# A helical minibinder for a Leptolyngbya TNase-like protein

The surface covered by the binder combined a nonpolar patch on one of the target's helices with a neighboring proline-containing loop and several acidic side chains. The target was a TNase-like domain-containing protein from an unclassified Leptolyngbya, and its sequence here may represent a single domain. All structures and binding effects described below were predicted by computation, not measured in a laboratory.

Target sequence: MPATAAQQFQLQSRPQAERAEVVSVHDGDTLTVRQNWQTFKVRLCGIDAPELSQPRGAESKAQLQALLPPGQMVSLFISDTDRYGRKVAEVYISAHSQQTGAEKEVNYEQVVTGNAYVYPRYVDGCPNGFLLVQGEAIAQQSRVGVWQRSGLVEPWEYRRQQRKKGNY

Starting binder, 69 residues: MSEAERERKIALAAELMAKLEKTSQLLDEAKAQGDPGSPDAAAREAYMKELRAGMRRTVYEYRKIMRQL

Co-folded model of the target and the binder:
């Protein structure tokens, strides 16, 4: 009996990245992608970007747009679907077929540039959560993005405050 | 703040980062073990739940210290 069937089953039993094309970026941690003629929203796992109405929300979105222009191919490692129906994922800018191992994780890039915070409530559910924490430490020490000044309200606290005022 | 107080906070931040690294390693090890149908599955899930709660607390503590620097 050839061993190819057992080897093929072993490879198929491991998680595989899903390929998708960027359609648009909504804010610093949310985008829409297209896959197989269908679109869905992707929420970057383990991070939380300033709301568009918060200081630096527009800058955070602009950074994500620069990483993920329309038509950009990405690899998605989806870990969950949240209560809003968004796929919670680690997003990679795919290397070309000749590139060996060089991938850039967009979640990490948002954090290390100070364009998003680690989301303490959810970071433990992301496979690369510790890398995100290290990236945040770098951004804090470098005083970039949201770390350029003190006193900024984290997005989850901002949303809590807005709910008390009826804005959400 | 005094230089001595600043140095103590820097040392504490480093300790918290090391704790996060160890917690992450333990969580990865627990995730790698596993027969979902085994008698050990419930215990493993409870252990992982405690590790995740610890990670969340340590991240909050780390951020608190870093905001003071």
């Amino acid at each position: 009996m050839p061993a190819t069937a057992a080897q093929q089953f072993q490879l198929q039993s491991r998680p595989q990245a899903e390929r998708a094309e960027v359609v648009s970026v909504h804010d610093g941690d949310t985008l829409t992608v297209r896959q197989n003629w269908q679109t869905f929203k992707v929420r970057l796992c383990g991070i939380d970007a300033p709301e568009l109405s918060q200081p630096r929300g527009a800058e955070s979105k602009a950074q994500l747009q620069a990483l993920l222009p329309p038509g950009q191919m990405v690899s998605l490692f989806i870990s969950d679907t949240d209560r809003y129906g968004r796929k919670v994922a680690e997003v990679y800018i795919s290397a070309h077929s000749q590139q060996t191992g060089a991938e850039k994780e967009v979640n990490y890039e948002q954090v290390v540039t100070g364009n998003a915070y680690v989301y303490p409530r959810y970071v433990d559910g992301c496979p690369n959560g510790f890398l995100l924490v290290q990236g945040e430490a770098i951004a804090q020490q470098s005083r970039v993005g949201v770390w350029q000044r003190s006193g900024l309200v984290e997005p989850w606290e901002y949303r809590r405050q807005q709910r008390k005022k009826g804005n959400y | 703040m005094s230089e001595a107080e600043r140095e103590r906070k820097i040392a504490l931040a480093a300790e918290l980062m090391a704790k996060l690294e160890k917690t992450s390693q333990l969580l990865d090890e627990a995730k790698a073990q596993g027969d979902p149908g085994s008698p050990d599955a419930a215990a493993r899930e409870a252990y992982m739940k405690e590790l995740r709660a610890g990670m969340r607390r340590t991240v909050y503590e780390y951020r608190k210290i870093m905001r003071q620097l």

Helix 1 of the binder laid Met17, Leu20, Glu21 and Ser24 against the target's Phe130. Helix 2 ran past the target's Asp124 and Pro120 toward Glu136 and Glu154. Each mutant was made from, and compared with, the best design so far, called the parent sequence. Mutations always refer to the binder.

## R52Y+R56Y

With R52Y+R56Y, the binder was predicted to bind the target far less avidly. Both helix 2 arginines had formed salt bridges with the target's Asp124, and Arg56 had also packed against the target's Arg121. The mutant could not be placed reliably. Neutral tyrosines cannot pair charges with a carboxylate, a likely cause, although the two mutations could not be judged separately here.

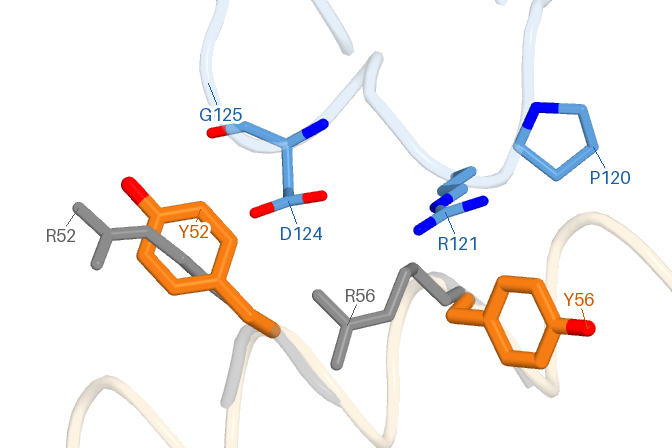
R52Y+R56Y overlaid on the parent pose near Asp124 and Arg121, with old side chains gray, new ones orange and target residues blue. Dashes in these pictures mark polar contacts in a single prediction; the discussion ignores those that don't recur across predictions.

## K31Q

Versus the parent sequence, the K31Q mutant was modelled as much the stronger binder. Lys31, in helix 1, had only grazed the target's Asp124, and Gln31 made no lasting contact. Elsewhere, the binder's Met17 gained packing against the target's Gln134. These small changes did not readily explain so large an effect. K31Q was carried forward.

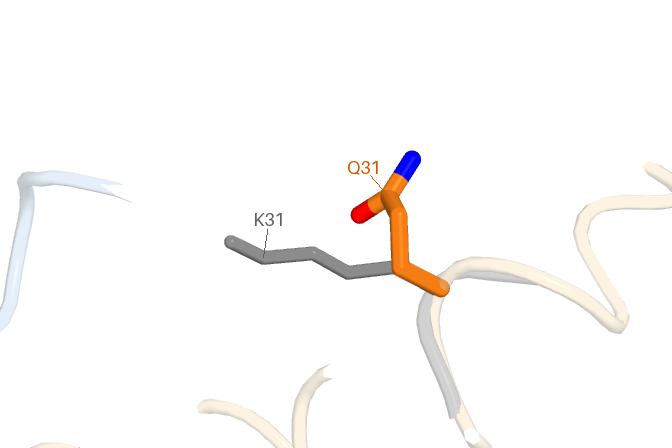
K31Q, with the old binder overlaid on the new pose and no target residue near enough to draw.

## R56Y

R56Y, compared with the new parent sequence, was predicted to reduce affinity sharply. Arg56 had packed against the target's Asp124 and formed a salt bridge with it, whereas the tyrosine mutant had no dependable binding position. This mutation was damaging even with Arg52 intact, suggesting that the aspartate needed a positive partner at position 56.

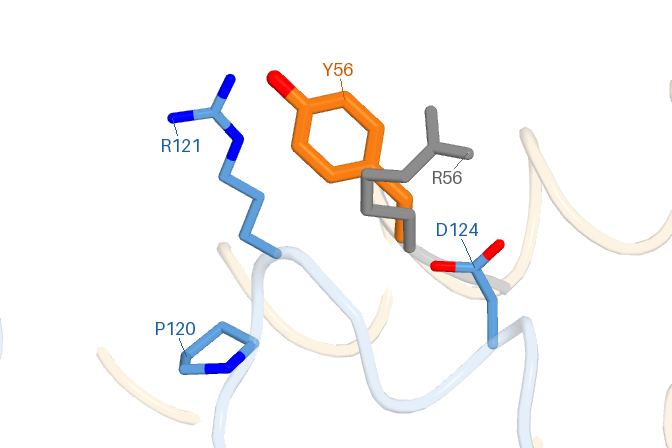
R56Y overlaid on the parent pose beside the target's Pro120, Arg121 and Asp124.

## M55A

With M55A, the binder was expected to hold the target much more weakly. Met55 had reached from helix 2 to the target's Asp124, Gly129 and Phe130. With alanine, no convincing complex emerged. Glycine has no side chain and leaves room for a neighbor to approach, and a lone methyl group was probably too short to fill that space.

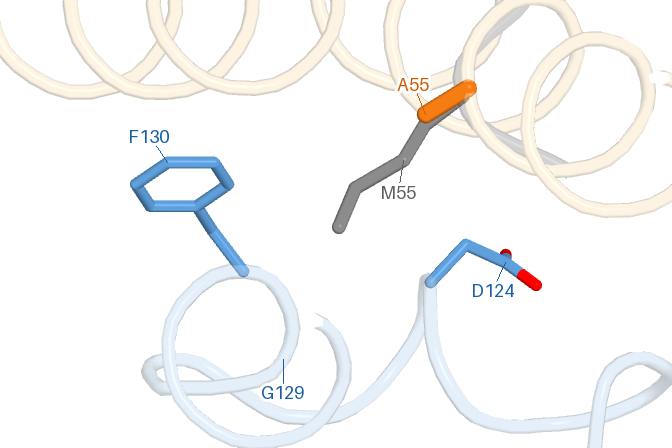
M55A overlaid on the parent pose next to the target's Asp124, Gly129 and Phe130.

## E21Q+V59F

Versus the parent sequence, the E21Q+V59F mutant was predicted to be far the weaker binder. Glu21 had rested on the target's Phe130, and Val59, in helix 2, on Pro120 and Val123. The mutant's placement was uncertain. Glutamine preserves the shape of glutamate while removing its charge, and phenylalanine may have crowded a space suited to valine. Either could have caused the loss.

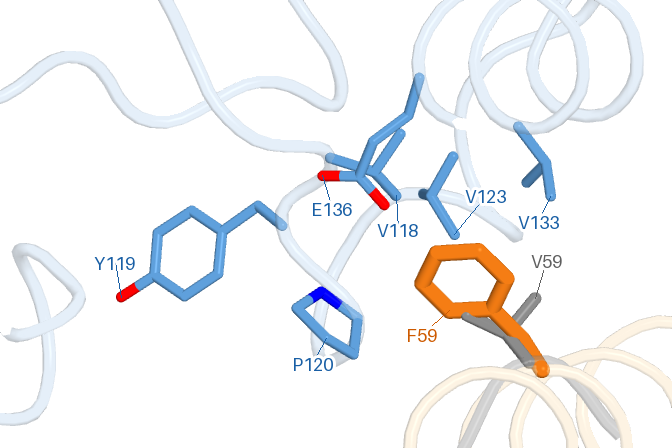
V59F overlaid on the parent pose among target residues including Pro120, Val123 and Val133.

## E21P

E21P, compared with the parent sequence, was predicted to lower affinity greatly. Glu21 had contacted the target's Phe130, but the proline mutant found no reliable position. Proline lacks the amide hydrogen needed for helical hydrogen bonding, so it may have distorted the very stretch of helix 1 that covered the ring.

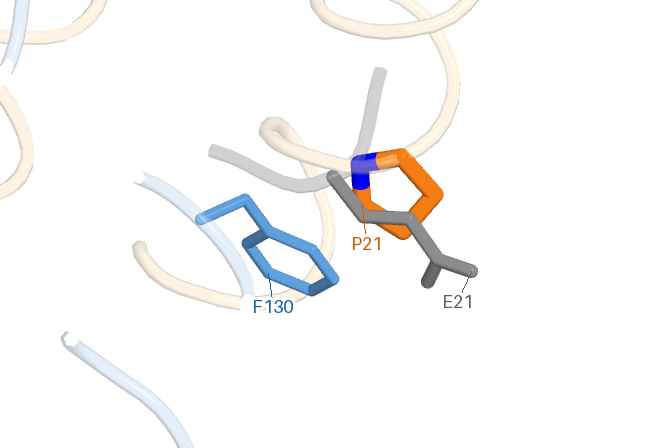
E21P overlaid on the parent pose beside the target's Phe130.

## M17A+Y47F

With M17A+Y47F, the modelled binder bound far less avidly. Met17 had spanned the target's Phe130, Val133 and Gln134, while Tyr47, in helix 2, had made no persistent target contact. No trustworthy complex was obtained. Lost methionine packing was the more obvious explanation, but removing the tyrosine hydroxyl could also have affected the binder's own fold.

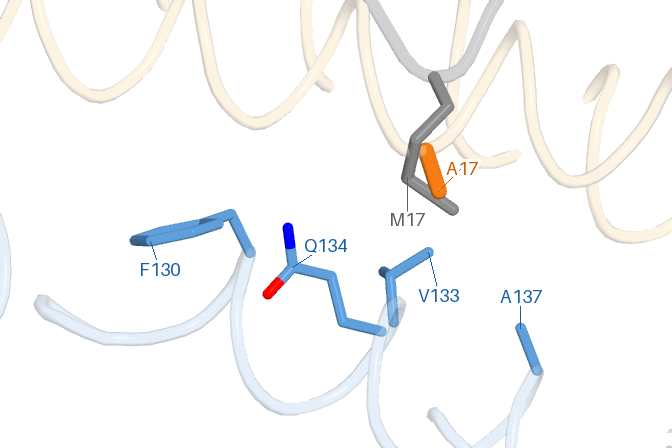
M17A beside the target's Phe130, Val133, Gln134 and Ala137.

## L20F+E21G

Versus the parent sequence, the L20F+E21G mutant was expected to be a much weaker binder. Leu20 had packed against the target's Phe130 and Val133, and Glu21 against Phe130. The mutant could not be positioned with confidence. A rigid ring may have fitted poorly in place of leucine, while glycine removed a contacting side chain and tends to loosen helices. Their contributions remained unresolved.

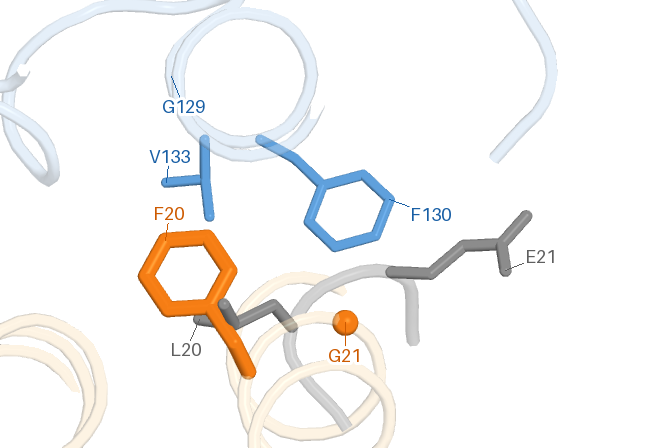
L20F+E21G near the target's Gly129, Phe130 and Val133.

## E21V

E21V, compared with the parent sequence, was predicted to cut affinity severely. Glu21 had lain against the target's Phe130, and with valine the binding position became uncertain. A more hydrophobic residue thus did not necessarily suit an aromatic neighbor. Valine, like proline and glycine, is shorter than glutamate and less favorable in a helix, and either property may have mattered.

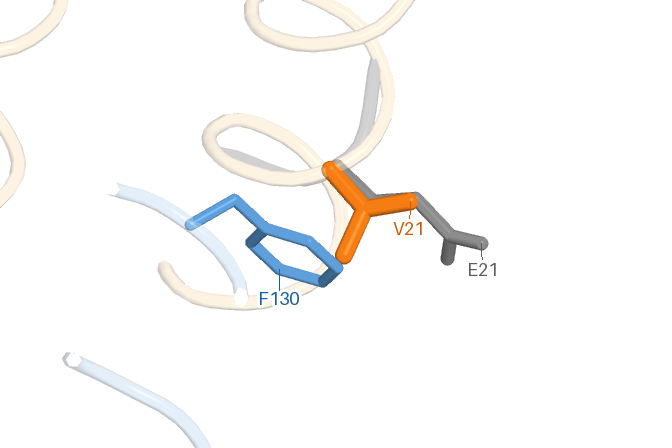
E21V overlaid on the parent pose next to the target's Phe130.

## M55R

With M55R, the binder was predicted to grip the target far less firmly. Met55 had packed against the target's Asp124, Gly129 and Phe130, whereas the arginine mutant gave no credible arrangement. Although arginine is long and an aspartate lay nearby, burying its charged tip beside Gly129 and Phe130 was probably too costly.

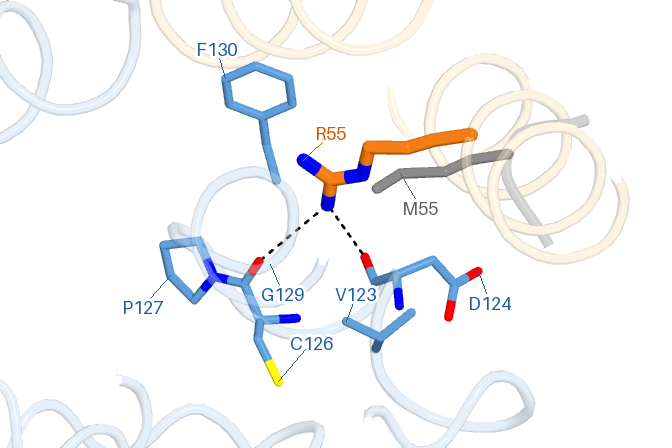
M55R among target residues including Val123, Asp124, Gly129 and Phe130.

## R52F

Versus the parent sequence, the R52F mutant was modelled as much the weaker binder. In this parent, Arg52 had packed against the target's Asp124 without the salt bridge seen at the start. Even so, the phenylalanine mutant had no well-defined placement. A flexible, positive side chain presumably suited the aspartate's surroundings better than an aromatic ring did.

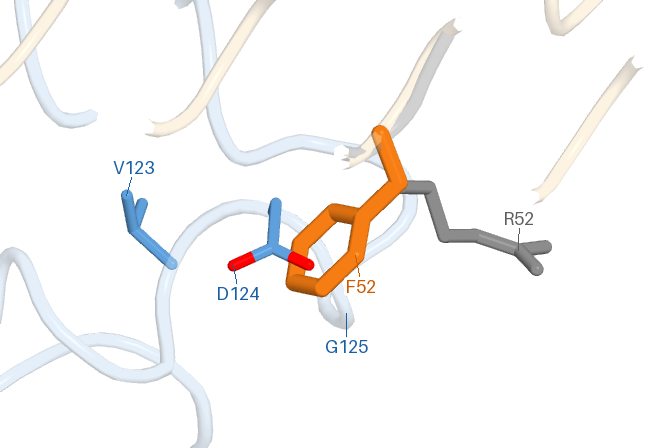
R52F overlaid on the parent pose near the target's Val123, Asp124 and Gly125.

## R63F

R63F, compared with the parent sequence, was predicted to reduce affinity by a wide margin. Arg63, in helix 2, had packed against the target's Pro120 and Trp156 and formed salt bridges with Glu136 and Glu154. Phe63 instead touched Val118, Val133 and Glu136, and the binder's Met66 gained a backbone hydrogen bond to the target's Gln140. These new contacts apparently could not compensate for leaving the glutamates without their positive partner.

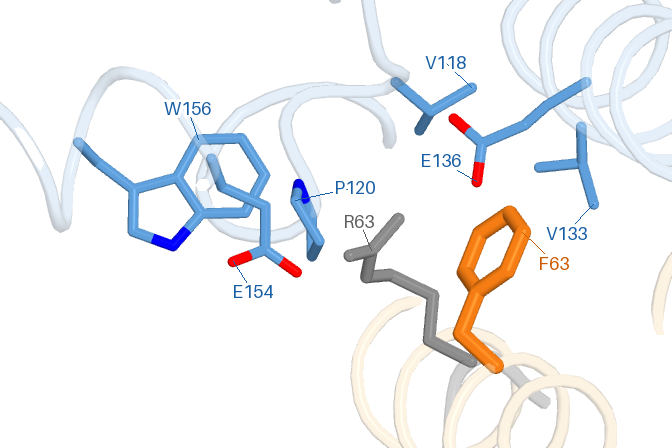
R63F among target residues including Val118, Glu136, Glu154 and Trp156.

## Y60Q

With Y60Q, the binder was expected to bind less avidly. Tyr60, in helix 2, had packed against Pro120 and Arg121 of the target's loop, whereas Gln60 merely brushed Pro120. The binder's Arg56 picked up contact with Arg121, evidently without making up the difference. Aromatic rings stack well on proline, and glutamine probably offered too little flat surface.

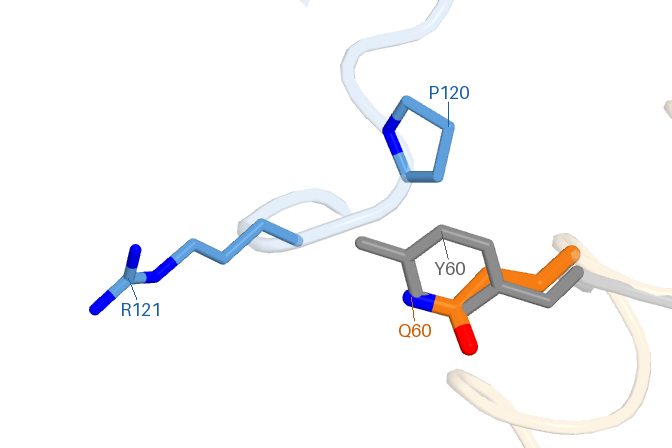
Y60Q beside the target's Pro120 and Arg121.

## E29Q+K64R

Versus the parent sequence, the E29Q+K64R mutant was predicted to be the stronger binder. Neither position 29 in helix 1 nor position 64 in helix 2 made steady contact with the target before or after, so contacts did not explain the gain. The pair removed one negative charge, which may have helped near acidic target residues, but neither mutation could be credited alone. Both joined K31Q in the parent sequence.

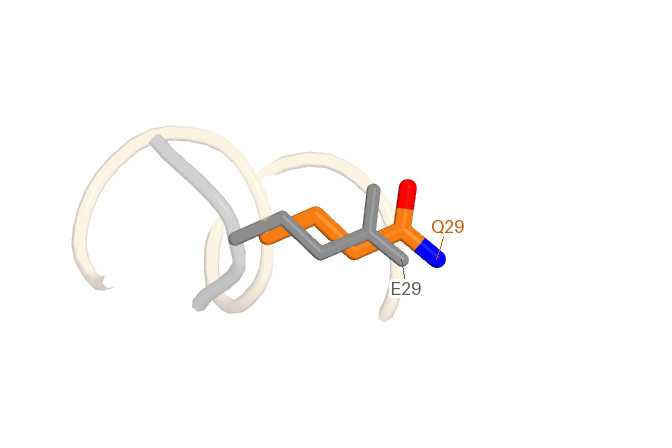
E29Q, with no target residue close enough to be shown.

## E21V+V59L

E21V+V59L, compared with the updated parent sequence, was predicted to weaken binding greatly. The binder's Glu21 had contacted the target's Phe130, and its Val59 had contacted Pro120 and Val123. The mutant settled elsewhere, with Val21 against the target's Ala58, Glu59 and Ala62, and Leu59 against the target's Ala66 and Leu67. The shift suggested that the original fit had been spoiled. Since E21V had already been damaging alone, little could be concluded about V59L.

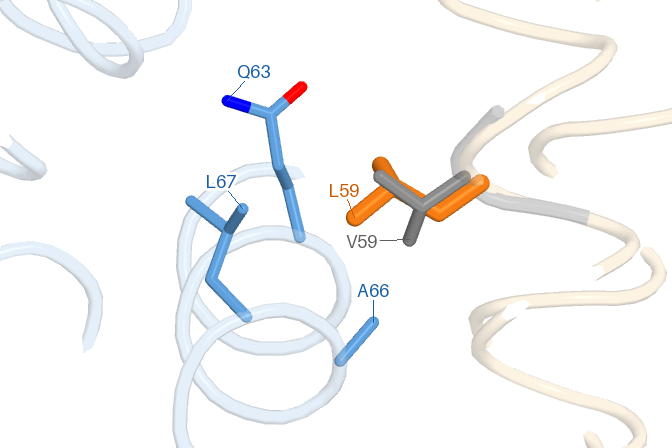
V59L near the target's Gln63, Ala66 and Leu67, with the old binder overlaid on the new pose.

## M55D

With M55D, the computed affinity fell steeply. Met55 had covered the target's Asp124, Gly129 and Phe130, but the aspartate mutant could not be placed dependably. A short, charged side chain probably left the nonpolar surface uncovered and may also have repelled Asp124.

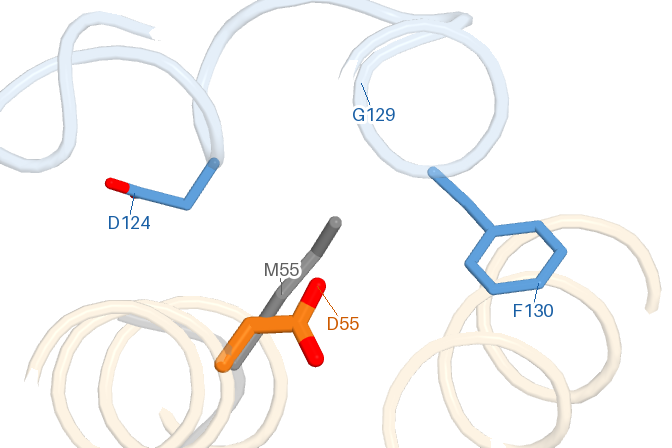
M55D overlaid on the parent pose by the target's Asp124, Gly129 and Phe130.

## M55F

Versus the parent sequence, the M55F mutant was modelled as the stronger binder. Phe55 packed against the same target residues as Met55 had: Asp124, Gly129 and Phe130. Its broad ring probably filled the space over the glycine more fully and complemented the neighboring phenylalanine. Together with the alanine, arginine and aspartate mutants, this suggested a site that needed both bulk and nonpolar character. M55F was retained.

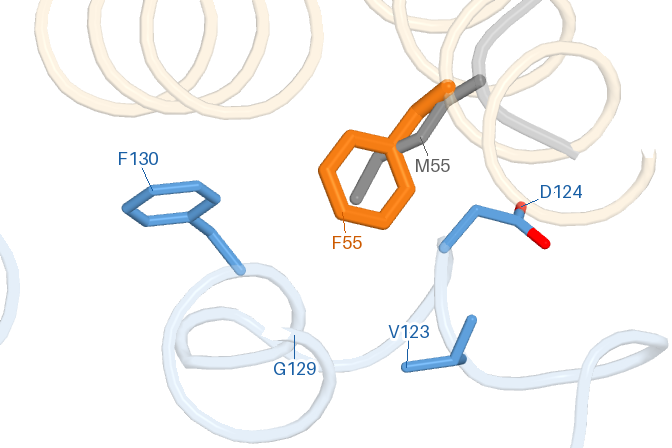
M55F beside the target's Val123, Asp124, Gly129 and Phe130.

## The design with E29Q+K31Q+M55F+K64R

The best design overall carried E29Q+K31Q+M55F+K64R. It was predicted to bind far more strongly than the starting binder, with a confidently modelled interface. Its contacts also included the binder's Asp28 and Ala32 against the target's Phe9, and the binder's Tyr62 against the target's Val133.

Final sequence: MSEAERERKIALAAELMAKLEKTSQLLDQAQAQGDPGSPDAAAREAYMKELRAGFRRTVYEYRRIMRQL

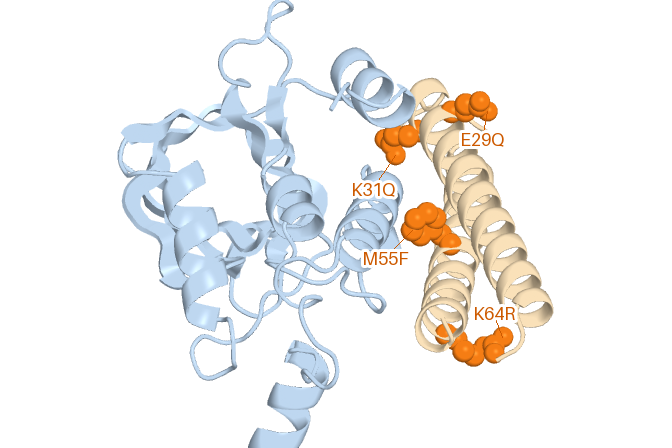
The final complex, with the target pale blue, the binder pale orange and side chains that differ from the start shown as orange spheres.

## What the target wanted from a binder

The predictions favored close packing around the target's Gly129, Phe130 and Val133. Binder position 55 needed a large nonpolar side chain, with phenylalanine preferred to methionine and small or charged residues disfavored. Glu21 was better kept than replaced with proline or valine. Met17, Leu20 and Val59 also carried the interface, although they were changed only in double mutants and their individual requirements remained uncertain.

Around this patch, the predictions favored arginines at binder positions 52 and 56, facing the target's Asp124, and at position 63, between Glu136 and Glu154. Aromatic replacements at these positions were to be avoided. At position 60, by contrast, tyrosine suited the target's Pro120 and Arg121 better than glutamine did. K31Q and the E29Q+K64R pair were also favored, though the new side chains made no steady target contact and the reasons remained unclear.